# How an antibody meets a LIM zinc-binding domain, residue by residue

The target is a bacterial LIM zinc-binding domain-containing protein.

Target sequence: MADWRLFNQENYLKDQRLKFQSFVIEHESWDHDHCSFCFARISPYDIEVAYCTEDGHHWICPDCYEDFKDQFNWTLIKE

Starting antibody, heavy-chain variable domain then light-chain variable domain: VH: DVQLQESGPGLVKPSQSLSLTCSVTGYSIKRGYDWSWIRQFPGNKLEWMGYISYDGNTNFNPSLKSRFSITRDTSKNQFFLKLNSVTTEDTATYYCTRSIHGRGIFGFWGQGTSVTVSS VL: DIQLTQTTSSLSASLGDRVTISCRASQDINGFLNWYQQKPDGTVKLLIYYTSHLQSGVPSRFTASGSGRDYSLAISNLEQEDIATYFCQQNFQPPYTFGGGTKLEIK

Co-folded model of the target and the binder:
């Protein structure tokens, strides 16, 4: 295993459809999320724009997207 | 900000069942994470008990096997621990936690709730 | 199950000191080791994940390193707020397991 970020993440993230979007605080209590690979904080004050799976469950930061896009076969969805 | 809060009885008699609730605010338990119970025994030893994932699948520490279950109520944004046939060895502080799916990195913890098993 | 050993159960140091807390795994865990701080009131927070990555909001005077079976947490310029018990935890394979903790006191 060469990259720690990939550990246990491939089975549910491969072949996903991703939206590139700003993280929007919809309610005061839900103010951030985390990258599924590196745990980096995604919020208007941290990483503001990132990738999210179509179902809304998982976020991927831009650095991890660029690092792993060749092996995950992601499809970008336009809004 | 995401917050987790444990609640339940502080005292349980041997052979009864322990039931605890974790109330989650600031994040939906149906979204992308694993929701765990971790307990701390007297003397500081920590034990990961298991998780229920965002999709409802569970994974339990084999040491707890048939005595332990985790369920959830997504409409209330709560998940629950049930531990059957308790003994004094189950006396501990119980924490609920959140981790990224599959990772076991516990980034958010509740305050913990103390449970004593005593006659 | 993977056992984690923190051989030092308690440590006493002065304000401004640097301390190091060790953790040894029963097998190679390939860097999948995290560090937690538990304050005297029982509050727990993640400090470090995957050997050396600093959690958001944690002061940079916390550093960590290691590989294979041997890992360490270092705290520089000790402050009063660092009074706590420090735990290592492996996430290489379930069941996830913790070290026994190292209690830090300021003399």
């Amino acid at each position: 295993m060469a990259d720690w970020r990939l550990f246990n993440q491939e089975n549910y993230l491969k072949d996903q459809r991703l939206k590139f979007q700003s993280f929007v605080i919809e309610h005061e209590s839900w103010d951030h999320d985390h990258c599924s690979f590196c745990f980096a904080r995604i919020s208007p004050y941290d990483i503001e724009v990132a990738y999210c799976t179509e179902d809304g469950h998982h976020w991927i930061c831009p650095d991890c997207y660029e690092d792993f896009k060749d092996q995950f076969n992601w499809t970008l969805i336009k809004e | 900000d995401v917050q987790l809060q444990e609640s339940g009885p502080g005292l349980v008699k041997p052979s009864q069942s322990l039931s605890l609730t974790c109330s989650v605010t600031g994040y939906s338990i149906k979204r992308g994470y694993d929701w765990s119970w971790i307990r701390q025994f007297p003397g500081n030893k920590l034990e990961w008990m298991g998780y229920i994932s965002y999709d409802g699948n569970t994974n339990f520490n084999p040491s707890l096997k048939s005595r332990f279950s985790i369920t959830r109520d997504t409409s209330k944004n709560q998940f629950f621990l049930k531990l059957n046939s308790v003994t004094t060895e189950d006396t501990a502080t119980y924490y609920c936690t959140r981790s990224i799916h599959g990772r076991g990195i516990f980034g958010f913890w509740g305050q913990g709730t103390s449970v004593t098993v005593s006659s | 199950d993977i056992q984690l050993t923190q051989t030092t159960s308690s440590l006493s140091a002065s304000l401004g000191d640097r301390v190091t807390i060790s953790c040894r795994a029963s097998q190679d865990i390939n860097g999948f080791l995290n560090w937690y701080q538990q304050k005297p009131d029982g509050t727990v927070k993640l400090l470090i994940y995957y050997t050396s990555h600093l959690q958001s909001g944690v002061p940079s005077r916390f550093t960590a390193s290691g590989s294979g079976r041997d890992y360490s947490l270092a705290i520089s310029n000790l402050e009063q707020e660092d009074i706590a018990t420090y735990f290592c935890q492996q996430n290489f394979q379930p069941p996830y397991t913790f070290g026994g903790g190292t209690k830090l006191e300021i003399k």

Every structure and every change in binding described here is computed, not measured in an experiment; residues are numbered sequentially along each chain shown.

## Heavy-chain CDR-H3 and the target's Phe39

With the starting antibody as the template, the first mutant carries three heavy-chain substitutions in CDR-H3: Ile100→Leu, Ile105→Leu and Gly107→Asp. It ranks far better by the model and becomes the new template. Ile100 already sits against the target's Ser36 and Phe39, and Leu100 keeps both contacts. Ile105 has no lasting contact and Gly107 only grazes Phe39, whereas Leu105 and Asp107 both rest against that phenylalanine. Elsewhere, heavy-chain Arg31 gains a salt bridge to the target's Glu26 but gives up a hydrogen bond to the backbone of Gly56. A plausible reason for the gain is fuller cover of a nonpolar ring, though the three substitutions cannot be credited separately.

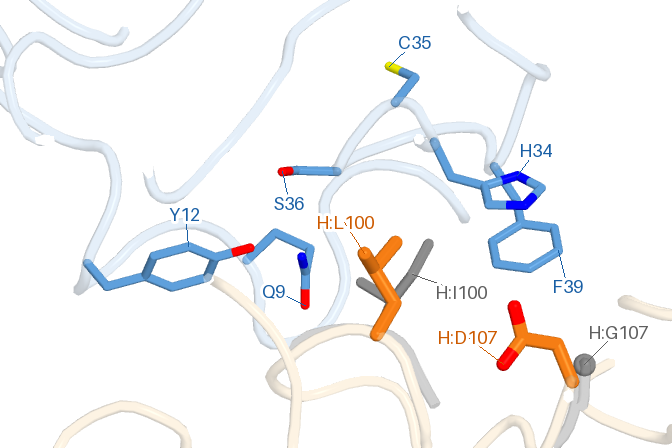
Heavy-chain Ile100→Leu and Gly107→Asp, with the old side chains gray, the new ones orange and target residues including Ser36 and Phe39 blue. In every panel, a dashed line is a polar contact in that particular model; a bond that most other predictions lack is treated as absent in the text.

## Heavy-chain CDR-H1 beside the target's Trp30

The next mutant has a single substitution, heavy-chain Arg31→Ile in CDR-H1. It is predicted to be advantageous, and the template now carries Ile31. Arg31 lies along the target's Trp30 and forms the salt bridge to Glu26. Ile31 loses that charge pairing, keeps Trp30 and adds a contact with the target's His57. The likely explanation is that a nonpolar side chain suits the face of a tryptophan, enough here to outweigh the lost salt bridge.

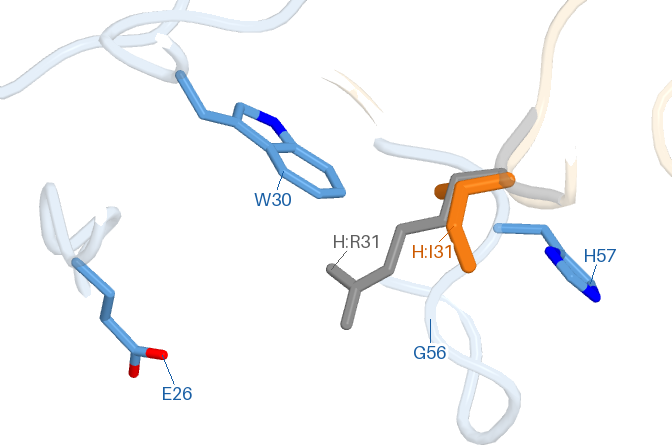
Heavy-chain Arg31→Ile, shown with the target's Glu26, Trp30, Gly56 and His57.

## Light-chain CDR-L1 near the start of the target

In CDR-L1, the light-chain substitution Phe32→Tyr is tried alone. This mutant ranks worse, so the template keeps Phe32. The phenylalanine touches the target's Met1, Trp4 and Phe7. Tyr32 holds on to Trp4 and Phe7 and adds a hydrogen bond to the backbone of Trp4, but its contact with Met1 disappears. Perhaps the added polar hydroxyl is a poor exchange in this largely nonpolar spot.

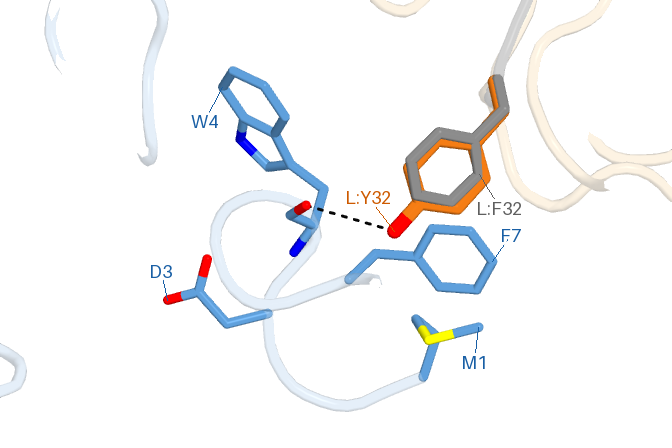
Light-chain Phe32→Tyr, shown with the target's Met1, Asp3, Trp4 and Phe7.

## The turn of CDR-H1 and the CDR loops around it

Three substitutions come together in the following mutant: heavy-chain Gly32→Arg and Tyr33→His in CDR-H1, and light-chain Ser56→Ile in CDR-L2. By the model it is much less likely to bind, and the template stays unchanged. In the template, Gly32 sits lightly beside the target's His57 and His58, Tyr33 hydrogen-bonds to the target's Asp33, and light-chain Ser56 is only just within reach of Arg41. The model finds no reliable bound arrangement for the mutant, so there are no new contacts to compare. A large, charged arginine in place of glycine may crowd the turn, but the other two substitutions could share the blame.

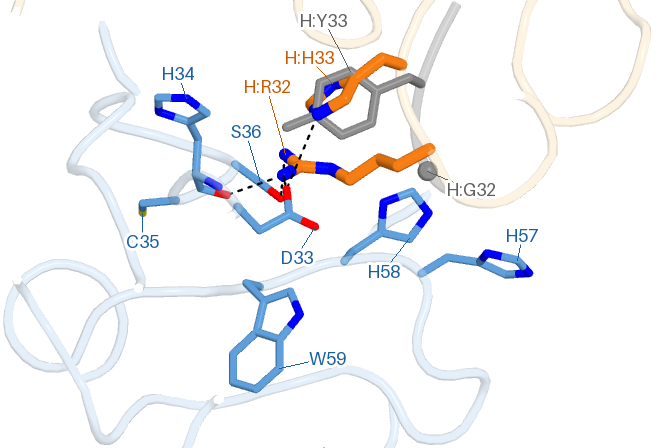
Heavy-chain Gly32→Arg and Tyr33→His, shown with target residues including Asp33, His57 and His58.

Heavy-chain Lys30→Thr, also in CDR-H1, is tested by itself. Computed binding stays about level, and the substitution is not carried forward. Residue 30 meets the target through its own backbone, which hydrogen-bonds to His57 with either side chain in place. That shared contact probably explains why the change is tolerated. The only recorded loss is distant, between light-chain Phe32 and the target's Met1.

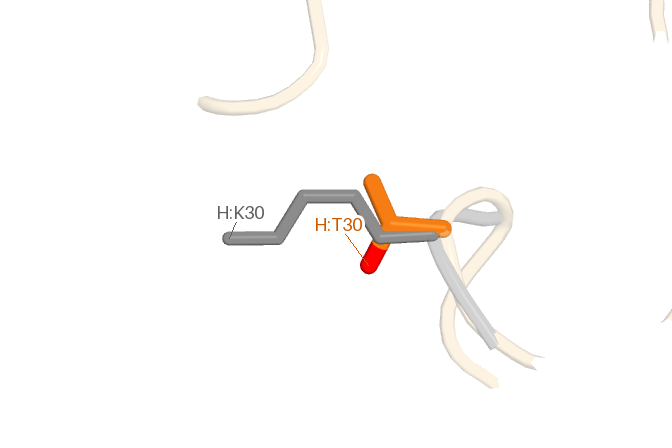
Heavy-chain Lys30→Thr, with no target residue close enough to be drawn.

In CDR-H2, the heavy-chain substitution Asn57→Asp gives a mutant that ranks worse, and Asn57 remains in the template. Neither side chain makes a lasting contact with the target. The recorded losses lie elsewhere: heavy-chain Arg103 no longer hydrogen-bonds to the backbone of Ser36, and light-chain Phe32 loses Met1. The contacts do not show how a change at position 57 would cause either loss, so the result remains unexplained.

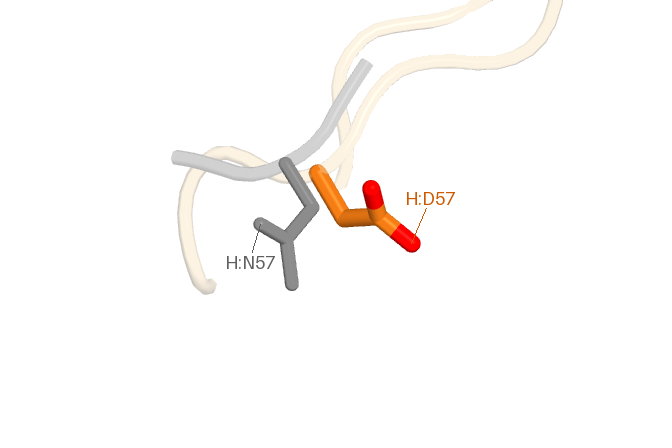
Heavy-chain Asn57→Asp, with no target residue close enough to be drawn.

## The light-chain framework and its neighbouring loops

Light-chain Tyr49→Lys alters a framework residue that reaches the target. The substitution is predicted to be strongly damaging, and the template is kept. Tyr49 lies against the target's Phe39. With lysine there, the model gives no trustworthy bound arrangement, so the new contacts cannot be read. The simplest inference is that a charged, non-aromatic side chain is a poor partner for a phenylalanine.

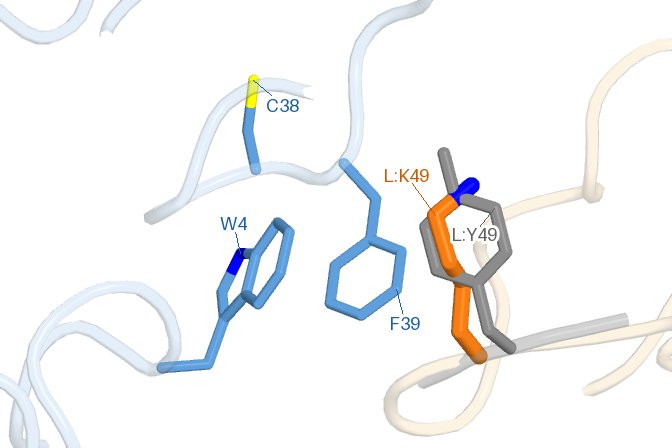
Light-chain Tyr49→Lys, shown with the target's Trp4, Cys38 and Phe39.

Another mutant combines heavy-chain Gly26→Tyr in CDR-H1 with light-chain Phe32→Tyr in CDR-L1 and light-chain His53→Tyr in CDR-L2. It ranks worse than the template, which is retained. Gly26 only skims the target's Ser29 and Trp30, while Tyr26 settles against His27 and Ser29. Tyr32 again loses Met1 while keeping Trp4 and Phe7, and Tyr53 maintains the Trp4 contact made by His53. Heavy-chain Asp1 also loses a backbone hydrogen bond to the target's Asp31. Added aromatic surface evidently does not guarantee a predicted gain, and which of the three substitutions costs most is unknown.

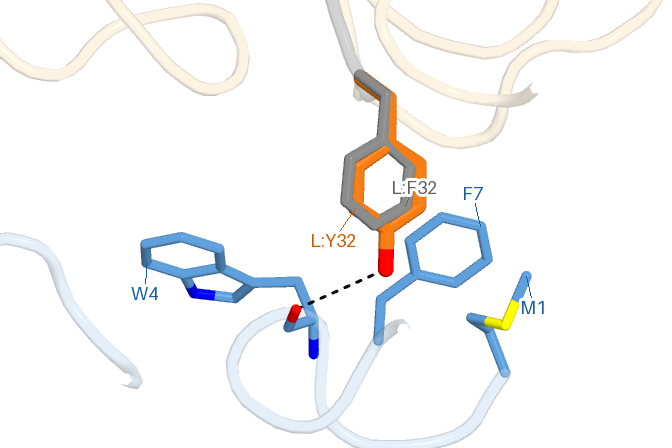
Light-chain Phe32→Tyr, shown with the target's Met1, Trp4 and Phe7.

## Heavy-chain residue 103 at the centre of CDR-H3

Heavy-chain Arg103→Gln is a single substitution in CDR-H3. The mutant is less likely to bind, by the model, and Arg103 stays. The arginine side chain hydrogen-bonds to the backbone of the target's Trp4, Arg5, Ser36 and Phe37, and also lies against Arg5 and Gln9. Gln103 keeps only the hydrogen bond to the Ser36 backbone. Glutamine is polar but shorter, which probably leaves it unable to span the same set of partners.

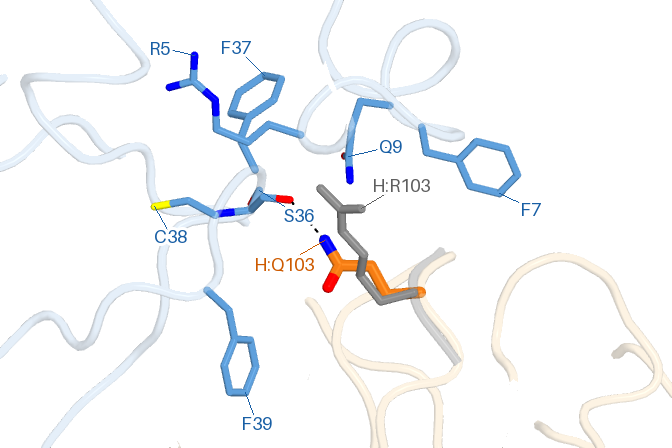
Heavy-chain Arg103→Gln, shown with target residues including Arg5, Gln9, Ser36 and Phe37.

The same position changes again in a mutant with heavy-chain Ile31→Tyr, heavy-chain Arg103→Ile and light-chain His53→Val. Computed binding goes down sharply, and none of the three is adopted. Tyr31 retains Trp30 and His57 and adds Gly56. Ile103, however, loses every hydrogen bond of Arg103 and touches only Gln9, while Val53 no longer holds the Trp4 contact of His53. Isoleucine can neither hydrogen-bond through its side chain nor offer a broad surface, a likely handicap at position 103, although the combined result does not isolate it.

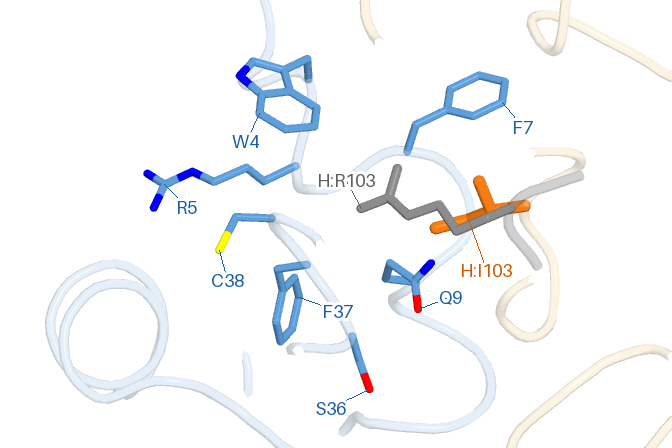
Heavy-chain Arg103→Ile, shown with target residues including Trp4, Arg5, Gln9 and Ser36.

## Loop glycines and the tyrosines near them

Heavy-chain Gly102→Pro in CDR-H3 is joined by light-chain Tyr50→Gly and Ser56→Thr in CDR-L2. The mutant ranks far worse, leaving the template as it was. Gly102 passes close to the target's Asn8 and Gln9, Tyr50 rests on Trp4, and Ser56 lies at the edge of Arg41. No dependable bound arrangement emerges for the mutant. One likely contributor is Tyr50→Gly, which removes the whole aromatic side chain facing Trp4, but the proline or the threonine may matter too.

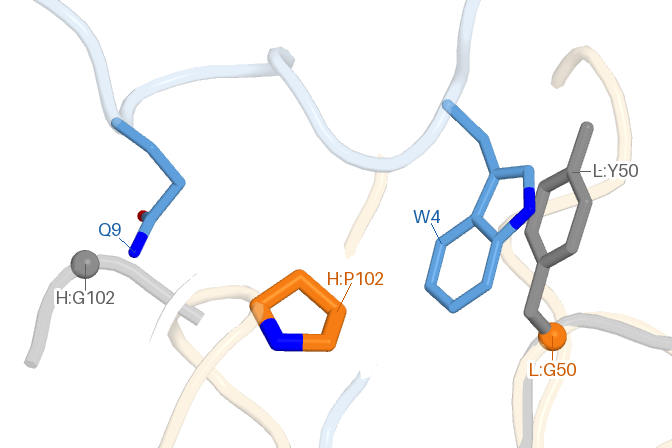
Heavy-chain Gly102→Pro and light-chain Tyr50→Gly, laid onto the template's pose beside the target's Trp4 and Gln9.

Three heavy-chain substitutions make up the next mutant: Gly26→Asp and Tyr27→Phe in CDR-H1, with Leu100→Trp in CDR-H3. It is predicted to be severely damaging, and the template does not change. Tyr27 lies against the target's Trp30 and Asp33 and hydrogen-bonds to Asp33; Leu100 covers Ser36 and Phe39. The mutant's placement on the target is too uncertain to compare contacts. Phenylalanine lacks the hydroxyl needed to replace Tyr27's hydrogen bond, a possible part of the loss that cannot be separated from the effects of Asp26 and Trp100.

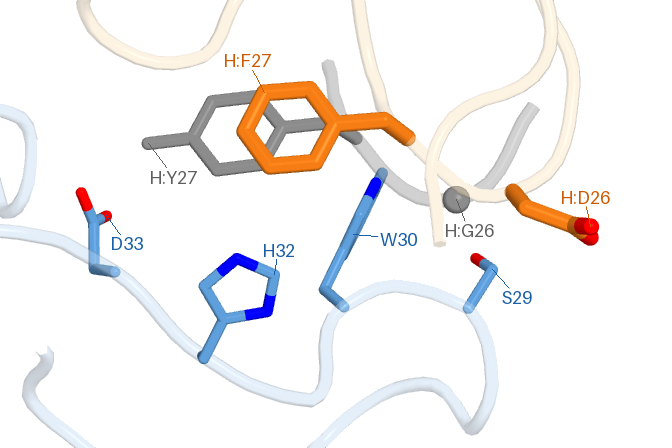
Heavy-chain Gly26→Asp and Tyr27→Phe, shown with the target's Ser29, Trp30, His32 and Asp33.

## CDR-H3 and CDR-L1 over the aromatic patch

Heavy-chain Arg103→Trp is paired with light-chain Phe32→Tyr. This mutant ranks better, and both substitutions enter the template. Trp103 gives up most of Arg103's hydrogen bonds, keeping one to the Ser36 backbone, but spreads over the target's Trp4, Phe7, Ser36, Phe37, Cys38 and Phe39. Tyr32 hydrogen-bonds to the backbone of Trp4, while the earlier side-chain contacts of Phe32 are gone. Trp103's large aromatic surface plausibly suits this patch. Because Phe32→Tyr ranks worse alone in the Arg103 template, its contribution beside Trp103 remains open.

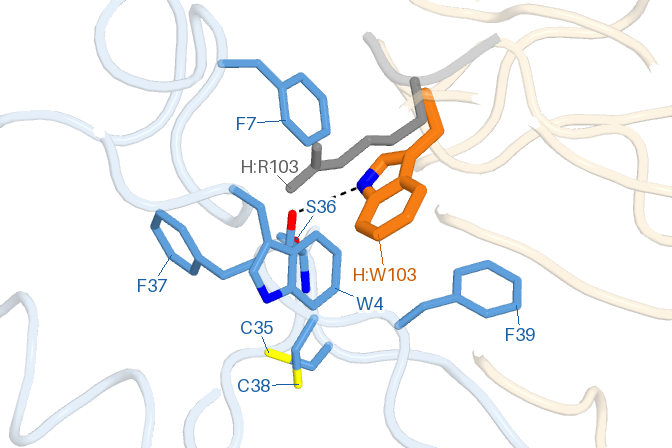
Heavy-chain Arg103→Trp, shown with target residues including Trp4, Phe7, Phe37 and Phe39.

## Tyrosines facing the target's Asp33 and Trp4

Heavy-chain Tyr33→Phe in CDR-H1 and light-chain Tyr50→Asp in CDR-L2 are introduced together. By the model, the mutant is far less likely to bind, and the template is unchanged. Tyr33 hydrogen-bonds to the target's Asp33, and Tyr50 lies against Trp4. The mutant has no bound arrangement firm enough to interpret. Both changes remove useful chemistry, a hydroxyl in one case and an aromatic ring in the other, so either or both could account for the drop.

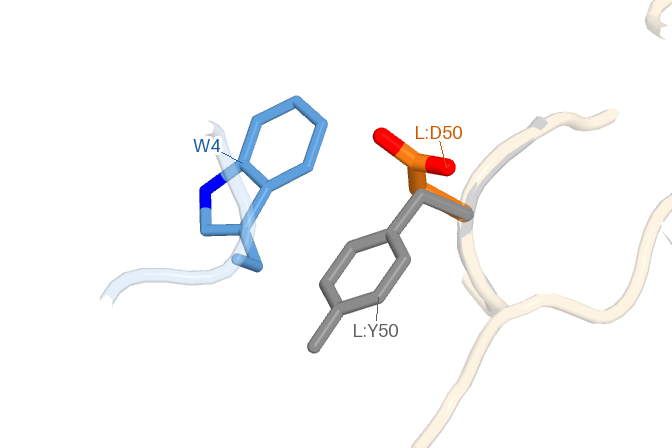
Light-chain Tyr50→Asp, laid onto the template's pose beside the target's Trp4.

The last mutant combines heavy-chain Tyr27→Asn and Ile31→Trp in CDR-H1 with light-chain Tyr50→Leu in CDR-L2. It ranks far worse, and the template stands. Asn27 merely brushes Trp30 and loses Tyr27's hydrogen bond to Asp33. Trp31 keeps Trp30 and His57 and gains Gly56, and Leu50 still touches Trp4. Heavy-chain Trp103, itself unaltered, loses Trp4 and Ser36. The small, polar Asn27 is a reasonable suspect, but the combination prevents a firm assignment.

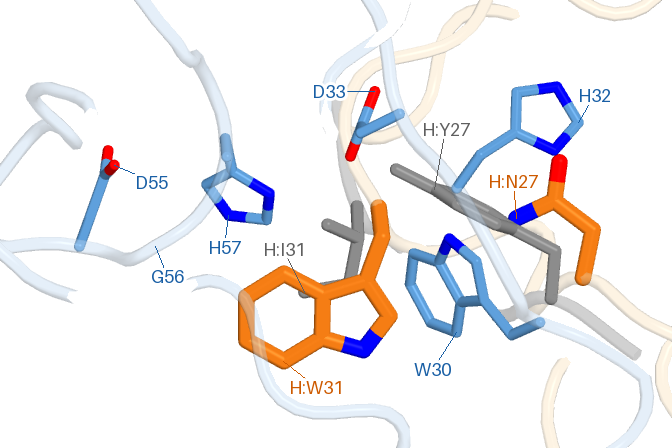
Heavy-chain Tyr27→Asn and Ile31→Trp, shown with target residues including Trp30, Asp33, Gly56 and His57.

The best design overall is therefore the antibody with heavy-chain Ile31, Leu100, Trp103, Leu105 and Asp107 and light-chain Tyr32. It ranks far better than the starting antibody, by the model.

Best design, heavy-chain variable domain then light-chain variable domain: VH: DVQLQESGPGLVKPSQSLSLTCSVTGYSIKIGYDWSWIRQFPGNKLEWMGYISYDGNTNFNPSLKSRFSITRDTSKNQFFLKLNSVTTEDTATYYCTRSLHGWGLFDFWGQGTSVTVSS VL: DIQLTQTTSSLSASLGDRVTISCRASQDINGYLNWYQQKPDGTVKLLIYYTSHLQSGVPSRFTASGSGRDYSLAISNLEQEDIATYFCQQNFQPPYTFGGGTKLEIK

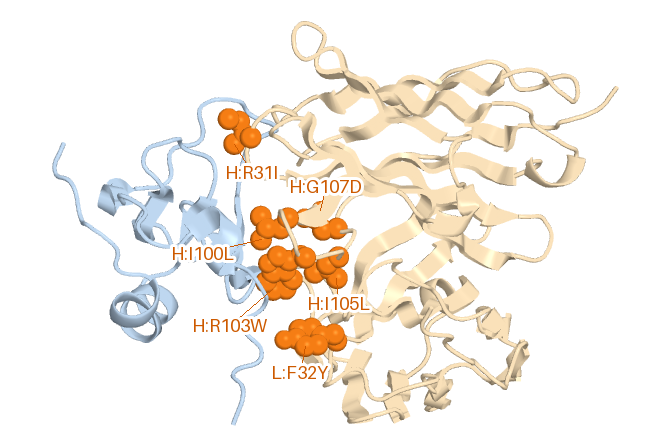
The whole complex, with the target pale blue, the antibody pale orange and the side chains that differ from the start shown as orange spheres.

## What this target wants from a binder

The predictions favor a broad, largely nonpolar surface in CDR-H3. Heavy-chain Leu100, Leu105 and Asp107 meet the target's Phe39, though their benefit is known only as a set. At position 103, the favored side chain is a large aromatic, with tryptophan reaching from Trp4 to Phe39. Arginine is a workable alternative through its hydrogen bonds; glutamine ranks worse alone, and isoleucine appears only in a poor combination.

In CDR-H1, position 31 favors isoleucine over arginine beside Trp30. Tyrosine and tryptophan there appear only in losing combinations, so neither is ruled out. Tyrosines at 27 and 33 are worth keeping for their hydrogen bonds to Asp33, although their replacements are never tested alone. Position 30 tolerates threonine, whereas Asn57 in CDR-H2 is better not made acidic.

On the light chain, the predictions favor an aromatic Tyr49 against Phe39 and advise against lysine there. Tyr50 is best kept against Trp4, with the caution that its glycine, aspartate and leucine replacements all come with other changes. Position 32 depends on context: phenylalanine is preferred beside Arg103, while tyrosine is accepted alongside Trp103. Bulky, charged or rigid replacements of heavy-chain Gly26, Gly32 and Gly102 are best approached warily, since every mutant containing one ranks worse, but always in company.